# Reading substitutions in a minibinder for a response regulator domain

The target is a response regulatory domain-containing protein from Aquificales, possibly just one domain of it.

Target sequence: MEKVLIIDENLMLNSKIKQLATLAGYEAKIIAFFKEKDLSKIDEFNPDFVIVNLESKRNPVFELIPKIKEKNVKIVGYCGHTRTDLAGKAKEFGVDFVATNGMITSQLPQILEGIKKGIA

Starting binder, a 71-residue minibinder: MLSEEDKQFDELFEKLVKEVGSGNPEEEYEKMYKYLAKEYGIDEEEYEEFKKLLLEQMKEEYKKRKAEEEQ

Folding the sequences together gives this model.
Amino acid sequence: MEKVLIIDENLMLNSKIKQLATLAGYEAKIIAFFKEKDLSKIDEFNPDFVIVNLESKRNPVFELIPKIKEKNVKIVGYCGHTRTDLAGKAKEFGVDFVATNGMITSQLPQILEGIKKGIA
Amino acid sequence: MLSEEDKQFDELFEKLVKEVGSGNPEEEYEKMYKYLAKEYGIDEEEYEEFKKLLLEQMKEEYKKRKAEEEQ
């Protein structure tokens, strides 16, 4: 079973993302408060995808992204559709796919399948 | 299909939005906050901050839903 780790303190978004991942057959886990000390939890869970809220106010996601990439896992970032600045920054940091909030809450399975097939 | 655990999670989340967001006494739901904290990977030292965040978001969501119903 493929695994998804969700890093987001926005409870409405992270719960919807978990629901979509679970319905698509993924094992999904949420860590709402994620700090550098929690990086070992990625090794323990061994996710195929890490999904991060780029607008997070509680999690230092742009500091975490390079360290998560070192673990050789695919990273999906999301933000509001008007936050093209965050989308651009995430691409520069090597995030594998950047979605809008609408895309991540409606098209998550398609996004993940696209990354697996190398189409994204 | 959602697992039984996923259904319980979603049902609890929805219940808290309606109950807490509508102004019910927040202290009556402490067991539910603790259950959600464990599901969200919250350490005990983070619990009070998490509970504050949870309550704020539930109230905001309730207000958003009420506004949408009135359109």
């Amino acid at each position: 079973m493929e695994k998804v780790l969700i890093i987001d303190e926005n409870l409405m978004l992270n719960s919807k993302i978990k629901q979509l991942a679970t319905l698509a057959g993924y094992e999904a886990k949420i860590i709402a408060f994620f700090k550098e000390k929690d990086l070992s939890k990625i090794d323990e869970f061994n996710p195929d995808f890490v999904i991060v809220n780029l607008e997070s106010k509680r999690n230092p996601v742009f500091e975490l992204i390079p360290k998560i990439k070192e673990k050789n896992v695919k990273i999906v970032g999301y933000c509001g559709h008007t936050r093209t600045d965050l989308a651009g920054k995430a691409k520069e940091f090597g995030v594998d796919f950047v979605a809008t909030n609408g895309m991540i809450t409606s098209q998550l399975p398609q996004i993940l399948e696209g990354i697996k097939k190398g189409i994204a | 299909m959602l697992s039984e655990e996923d259904k319980q999670f979603d049902e609890l989340f929805e219940k808290l939005v309606k109950e807490v967001g509508s102004g019910n006494p927040e202290e009556e739901y402490e067991k539910m906050y603790k259950y959600l904290a464990k599901e969200y990977g919250i350490d005990e030292e983070e619990y009070e901050e998490f509970k504050k965040l949870l309550l704020e978001q539930m109230k905001e969501e309730y207000k958003k839903r009420k506004a949408e119903e009135e359109q």

The site centres on the target's hydrophobic L11, M12 and F33, beside a strand carrying I30. Around them lie the target's polar N14, S15 and Q19 and its charged E9, K18, K37, D38 and R58. The binder meets this surface with three helices and the loop between helices 2 and 3.

All structures and changes in binding described here come from computation, not experiment. Each mutant is compared with the parent, the best design up to that point, and every substitution is in the binder.

## Mutant 1: E61S

Binder E61, in helix 3, rests against the target's M12. What happens when it is shortened to serine?

Prediction: The mutant ranks lower, and its position on the target becomes uncertain. Glutamate's methylene groups can cover a hydrophobic neighbour, and serine is probably too short to do the same.

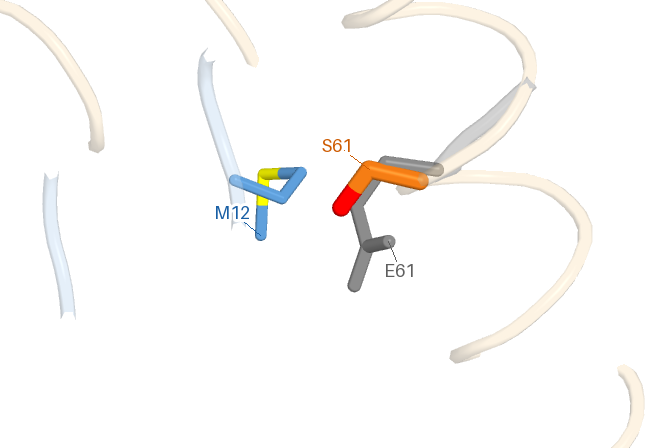
E61S near target M12, with the old side chain in gray, the new one in orange and target residues in blue. Dashes in these pictures mark polar contacts in a single prediction; the text follows the consensus of the predictions, so the two can differ.

## Mutant 2: L53R

Binder L53, also in helix 3, packs against the target's E9 and F33. How does arginine fare here?

Prediction: L53R is expected to reduce affinity, and no reliable complex emerges. Arginine could in principle pair with target E9, but target R58 is also close, so a long, positive side chain may be repelled or crowded.

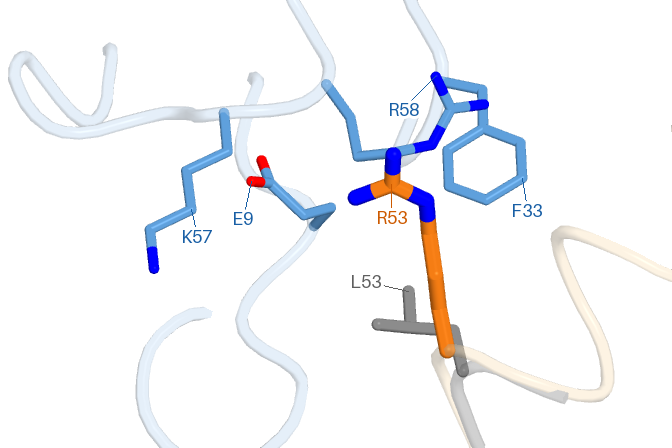
L53R laid onto the parent's pose, with target E9, F33, K57 and R58.

## Mutant 3: I42S and L54F

Binder I42, in the loop before helix 3, touches target F33, while L54 in helix 3 touches target L11. What follows from making the first small and polar and the second aromatic?

Prediction: The effect is negative, with no well-defined binding mode. Serine may leave F33 uncovered, or phenylalanine may crowd L11, but the pair does not reveal which substitution matters.

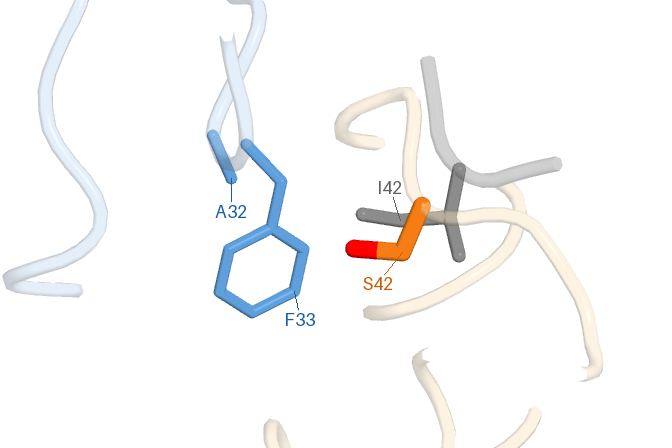
I42S beside target A32 and F33.

## Mutant 4: L53H

The parent still has L53 against target E9 and F33. What does histidine do in its place?

Prediction: Predicted binding is improved, and L53H is carried forward. H53 keeps leucine's packing partners, adds target L11 and R58, and hydrogen bonds to both R58 and the backbone of E9. A compact ring that can donate and accept hydrogen bonds seems well suited to this border between hydrophobic and polar surface.

Elsewhere, binder G41 gains a backbone hydrogen bond with target I30, and binder E45 and E46 form salt bridges with target K37. Hydrogen bonds from binder Y40 to target N14 and from binder Q57 to the target's E9 backbone disappear.

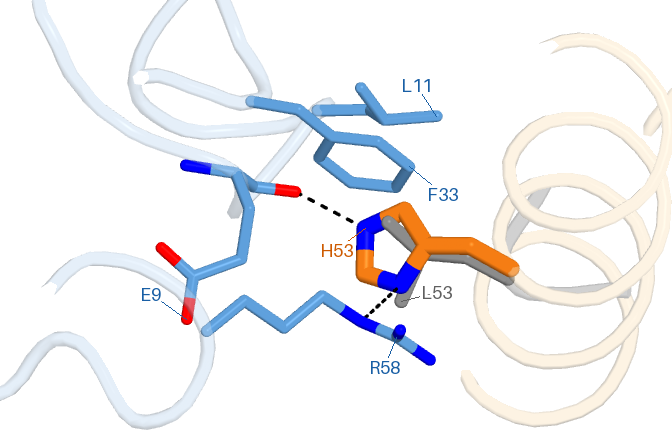
L53H among target E9, L11, F33 and R58.

## Mutant 5: F13T

Binder F13, in helix 1, lies against the target's L11 and M12. Does exchanging its ring for threonine matter?

Prediction: The mutant ranks about level with the parent, which is kept. T13 makes no consistent contact with the target, suggesting that the rest of this interface can manage without the ring.

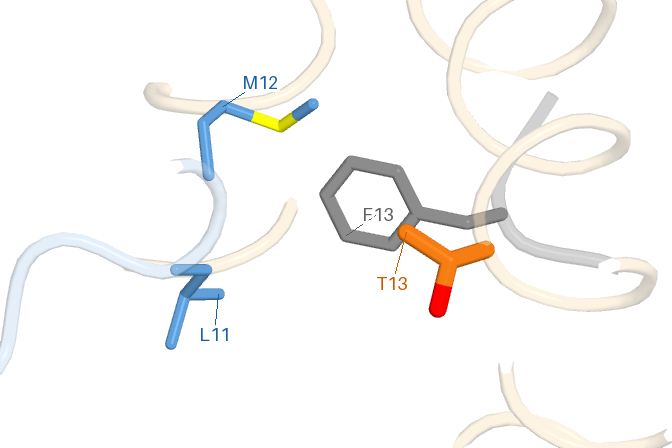
F13T beside target L11 and M12.

## Mutant 6: M1S

Binder M1, at the start of the chain, only grazes target L23. What is the effect of serine?

Prediction: Predicted binding is essentially unchanged, and the parent stays. S1 is just as loosely associated with L23, as one might expect of a chain end. The distant salt bridge between binder E46 and target K37 drops out without an evident cost.

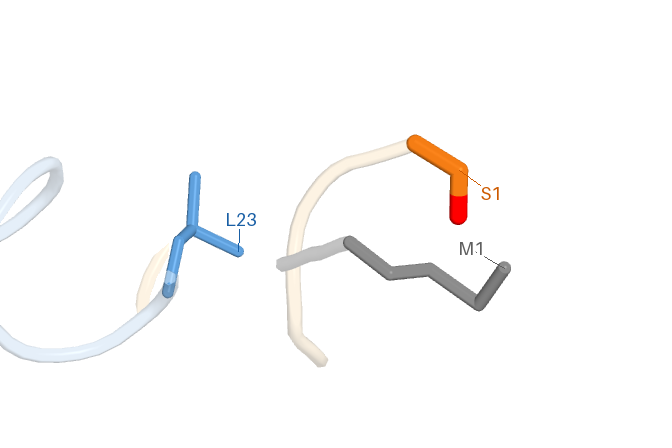
M1S near target L23.

## Mutant 7: L2Q and E39Q

Binder L2, ahead of helix 1, packs against target Q19 and L23. Binder E39, in helix 2, forms a salt bridge with target K18. What if both become glutamine?

Prediction: There is no clear gain or loss, so neither is adopted. Q2 only brushes its former partners, and Q39 sits loosely by target K18 and I30 without the salt bridge. Both original contacts are probably peripheral, where exposure to water limits their value.

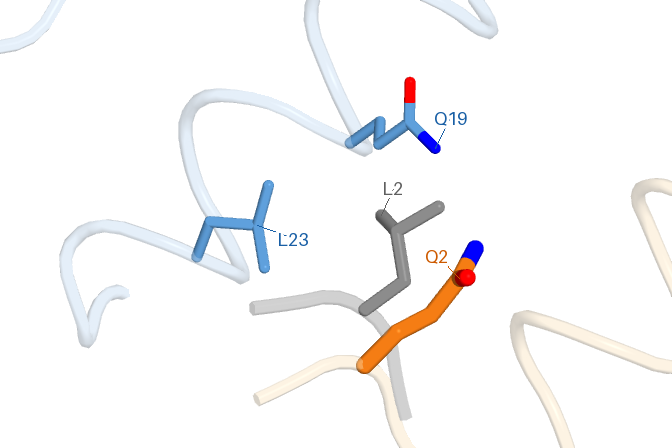
L2Q near target Q19 and L23.

## Mutant 8: D10N and Y40F

Binder D10, in helix 1, hydrogen bonds to target Q19. Binder Y40, in helix 2, packs against target L11, N14 and I30, hydrogen bonds to S15, and pairs its backbone with that of A32. How does the design respond to losing a charge and a hydroxyl?

Prediction: The pair is expected to enhance affinity, and both substitutions enter the parent. N10 still bonds to Q19. F40 keeps the packing and the backbone pairing but gives up the bond to S15, and binder L2 loses its contact with target L23. Removing a charge or a hydroxyl may make the interface cheaper to bury, though neither substitution is tested alone.

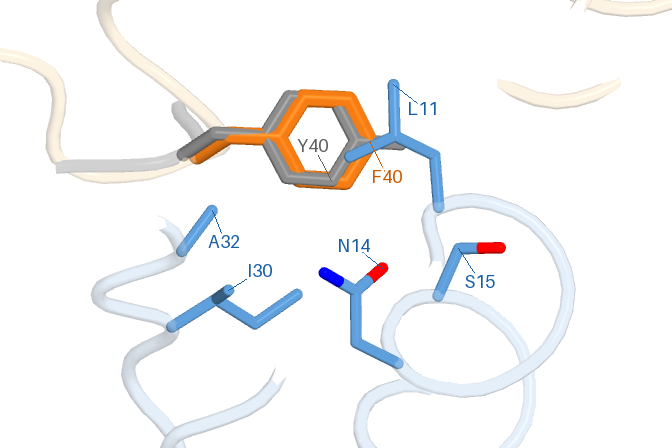
Y40F with target L11, N14, S15, I30 and A32.

## Mutant 9: D6E

Binder D6, early in helix 1, rests against target Q19. What does an extra methylene group do?

Prediction: The effect is roughly neutral, and D6 is retained. E6 has no lasting target contact, and the hydrogen bond from binder N10 to target Q19 is lost. These contacts with Q19 appear to contribute little.

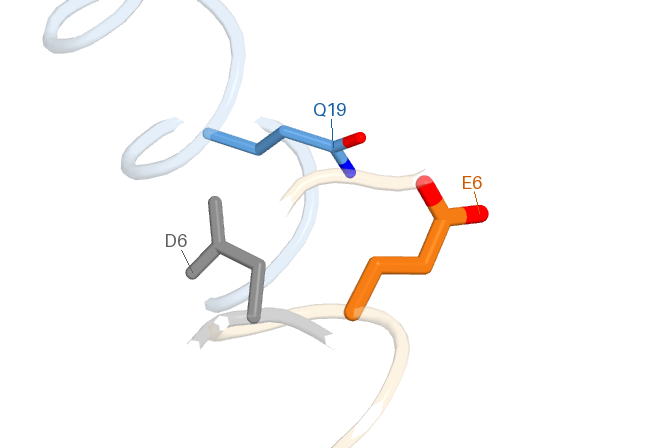
D6E near target Q19, with the parent laid onto the mutant's pose.

## Mutant 10: L54Y

Binder L54 packs from helix 3 onto target L11. How does tyrosine compare?

Prediction: The result is a large predicted loss, and the binder can no longer be placed with confidence. A bulky ring with a hydroxyl may not fit the space that leucine fills. This agrees with the lower rank of the mutant containing L54F, although that one also carries I42S.

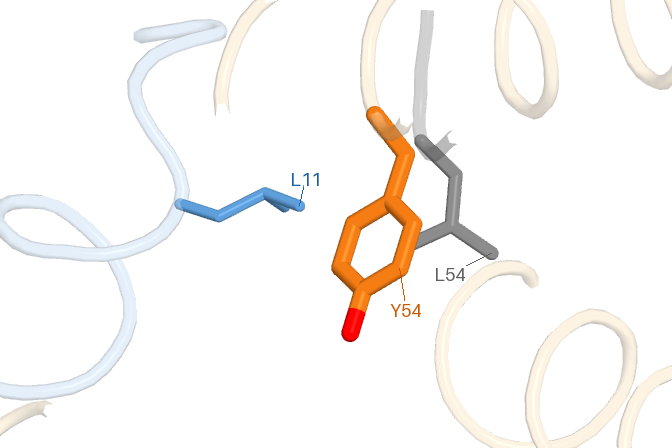
L54Y beside target L11.

## Mutant 11: M58P

Binder M58, within helix 3, makes only glancing contact with target M12. What does proline do here?

Prediction: M58P ranks far lower and yields no dependable pose. The likely cause is the backbone. Proline lacks the amide hydrogen that a helix needs, and it could distort the segment presenting binder H53, L54, Q57 and E61.

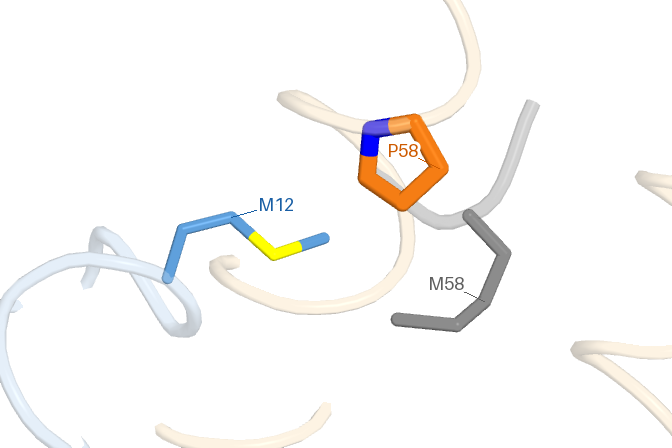
M58P laid onto the parent's pose, near target M12.

## Mutant 12: M32A

Binder M32, in helix 2, has no regular contact with the target. What comes of trimming it to alanine?

Prediction: The effect is positive, and M32A joins the parent. A32 of the binder also stays clear of the target, so contacts do not explain the gain. Alanine favors helices and might help the binder hold its shape, but that is conjecture.

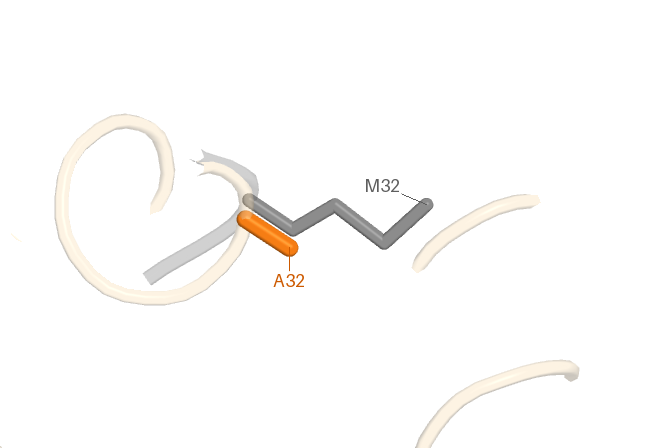
M32A, with no target residue close enough to be drawn.

## Mutant 13: D43S

Binder D43, in the loop before helix 3, forms salt bridges with target K37 and K41 but also lies near the like-charged target D38. What is the balance when it becomes serine?

Prediction: Predicted binding is sharply reduced, and the docked arrangement is in doubt. Attraction to the lysines probably outweighs any repulsion from D38, and neutral serine cannot replace it.

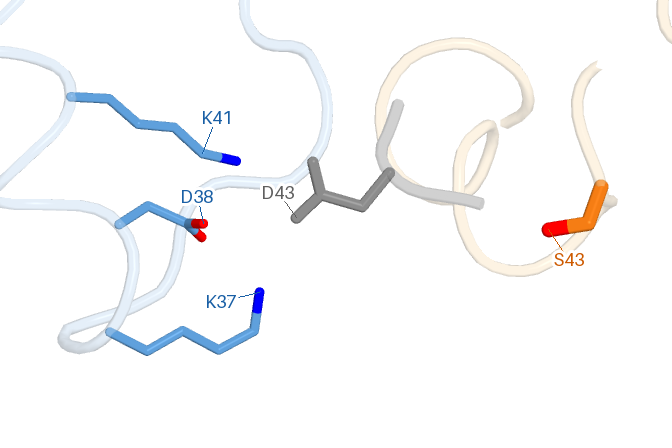
D43S laid onto the parent's pose, with target K37, D38 and K41.

## Mutant 14: H53Y

Binder H53 packs against target E9, L11, F33 and R58, with hydrogen bonds to R58 and the E9 backbone. How does a different polar ring perform?

Prediction: H53Y ranks lower. Y53 keeps the packing and the bond to the E9 backbone, but not the bond to R58. Binder F50 and L54 also lose contact with target L11, and binder Q57 loses its hydrogen bond to the L11 backbone. The larger ring may nudge helix 3 away from the target.

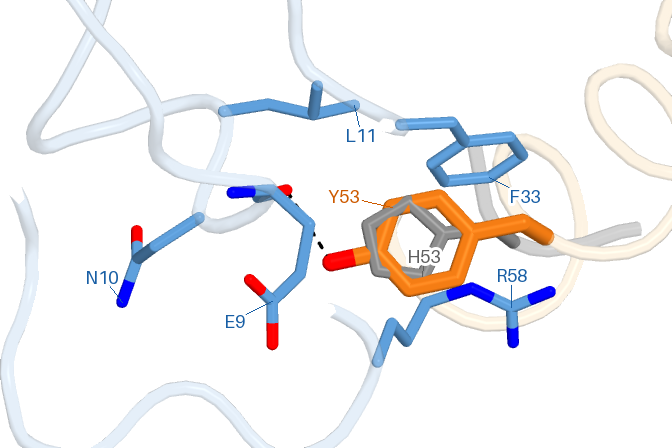
H53Y among target E9, N10, L11, F33 and R58.

## Mutant 15: D6L

The parent's D6 still lies against target Q19. What happens with a hydrophobic leucine here?

Prediction: D6L is expected to reduce affinity greatly, and no convincing complex is found. Lost contact with Q19 is an unlikely explanation, since D6E loses it at little cost. The acidic group may instead matter, perhaps by stabilizing the start of helix 1.

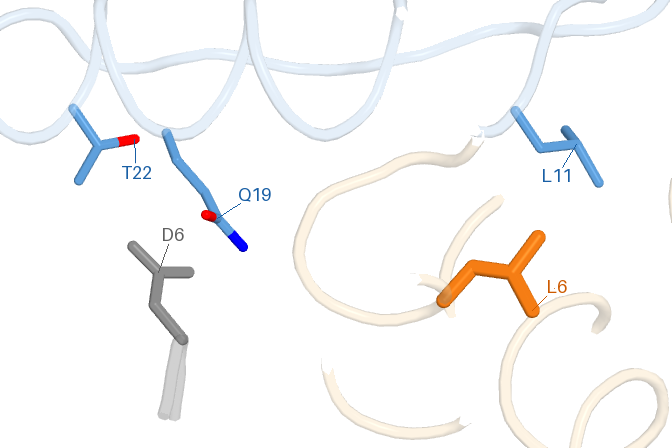
D6L laid onto the parent's pose, with target L11, Q19 and T22.

## Mutant 16: D6E and F13L

In helix 1, binder D6 touches target Q19, and binder F13 covers target L11 and M12. What is the effect of changing them together to glutamate and leucine?

Prediction: The mutant ranks far below the parent. E6 now meets target T22, while L13 leaves L11 and M12 and only skims target S15. Binder Q57 gains packing and a hydrogen bond with target N10, and binder E46 loses its salt bridge to target K37.

D6E alone and F13T are each about neutral in earlier parents, so the contacts do not readily explain a loss this large. The pair may shift helix 1, or leucine may be a particularly poor fit.

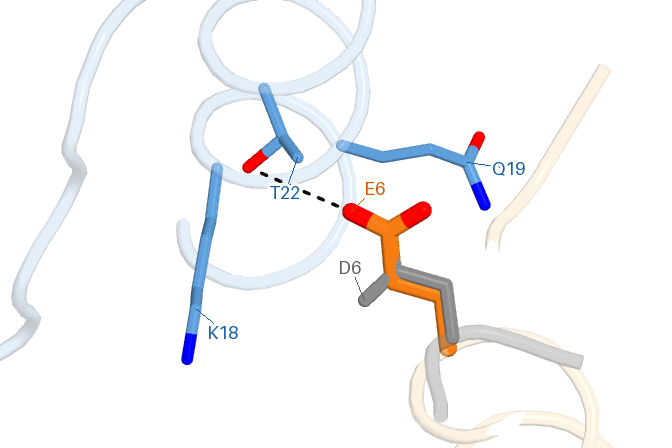
D6E with target K18, Q19 and T22.

## Mutant 17: E46P and E49V

Binder E46 and E49, in helix 3, both pack against target F33. E46 pairs with target K37 while lying near D38, and E49 pairs with target R58. How do proline and valine fare in their places?

Prediction: The effect is strongly negative, and the binding mode is unresolved. Neither new residue can form a salt bridge, and both may disturb the helix. Their separate contributions are unknown.

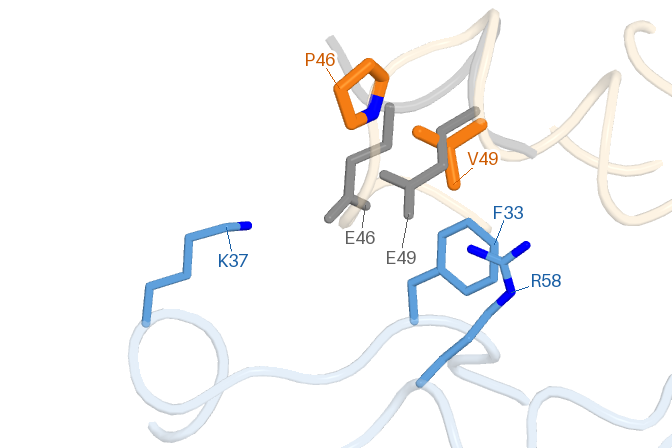
E46P and E49V laid onto the parent's pose, with target F33, K37 and R58.

## The resulting design

The best design is mutant 12, which carries D10N, M32A, Y40F and L53H. It ranks far above the starting binder, and its interface is modelled with confidence.

Final sequence: MLSEEDKQFNELFEKLVKEVGSGNPEEEYEKAYKYLAKEFGIDEEEYEEFKKHLLEQMKEEYKKRKAEEEQ

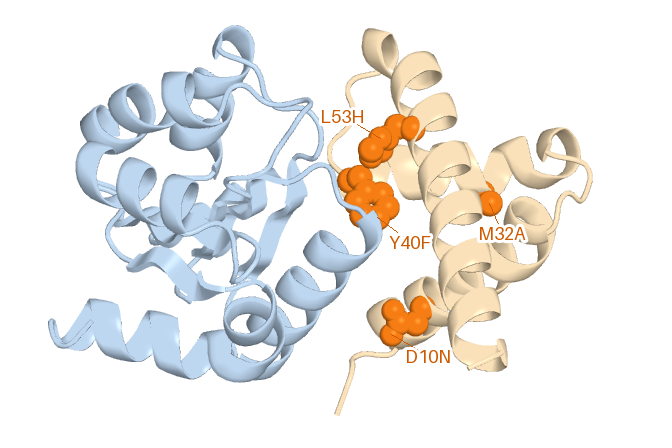
The final complex, with the target in pale blue, the binder in pale orange and the side chains that differ from the start as orange spheres.

## What this target wants from a binder

The predictions favor close hydrophobic cover of target L11 and F33, supplied by binder F40, I42, F50 and L54, with leucine preferred to tyrosine at 54. At binder position 53 they favor histidine over leucine, arginine or tyrosine, probably because it packs compactly while bonding to target R58 and the E9 backbone. The modelled interface also uses backbone hydrogen bonds, from binder F40, G41 and Q57 to target A32, I30 and L11, respectively.

Around this centre, the predictions favor acidic side chains facing target K37, K41 and R58, most clearly binder D43, with E46 and E49 supported only as a pair. Glutamate is preferred to serine at binder position 61, against target M12, and alanine to methionine at 32, away from the interface. Binder positions 1, 2 and 39 look tolerant, while 6 and 13 accept some single substitutions but not the combination tried.

The changes to avoid, on these predictions, are proline in helix 3, oversized side chains at 53 or 54, leucine at 6, and loss of the negative charge at 43.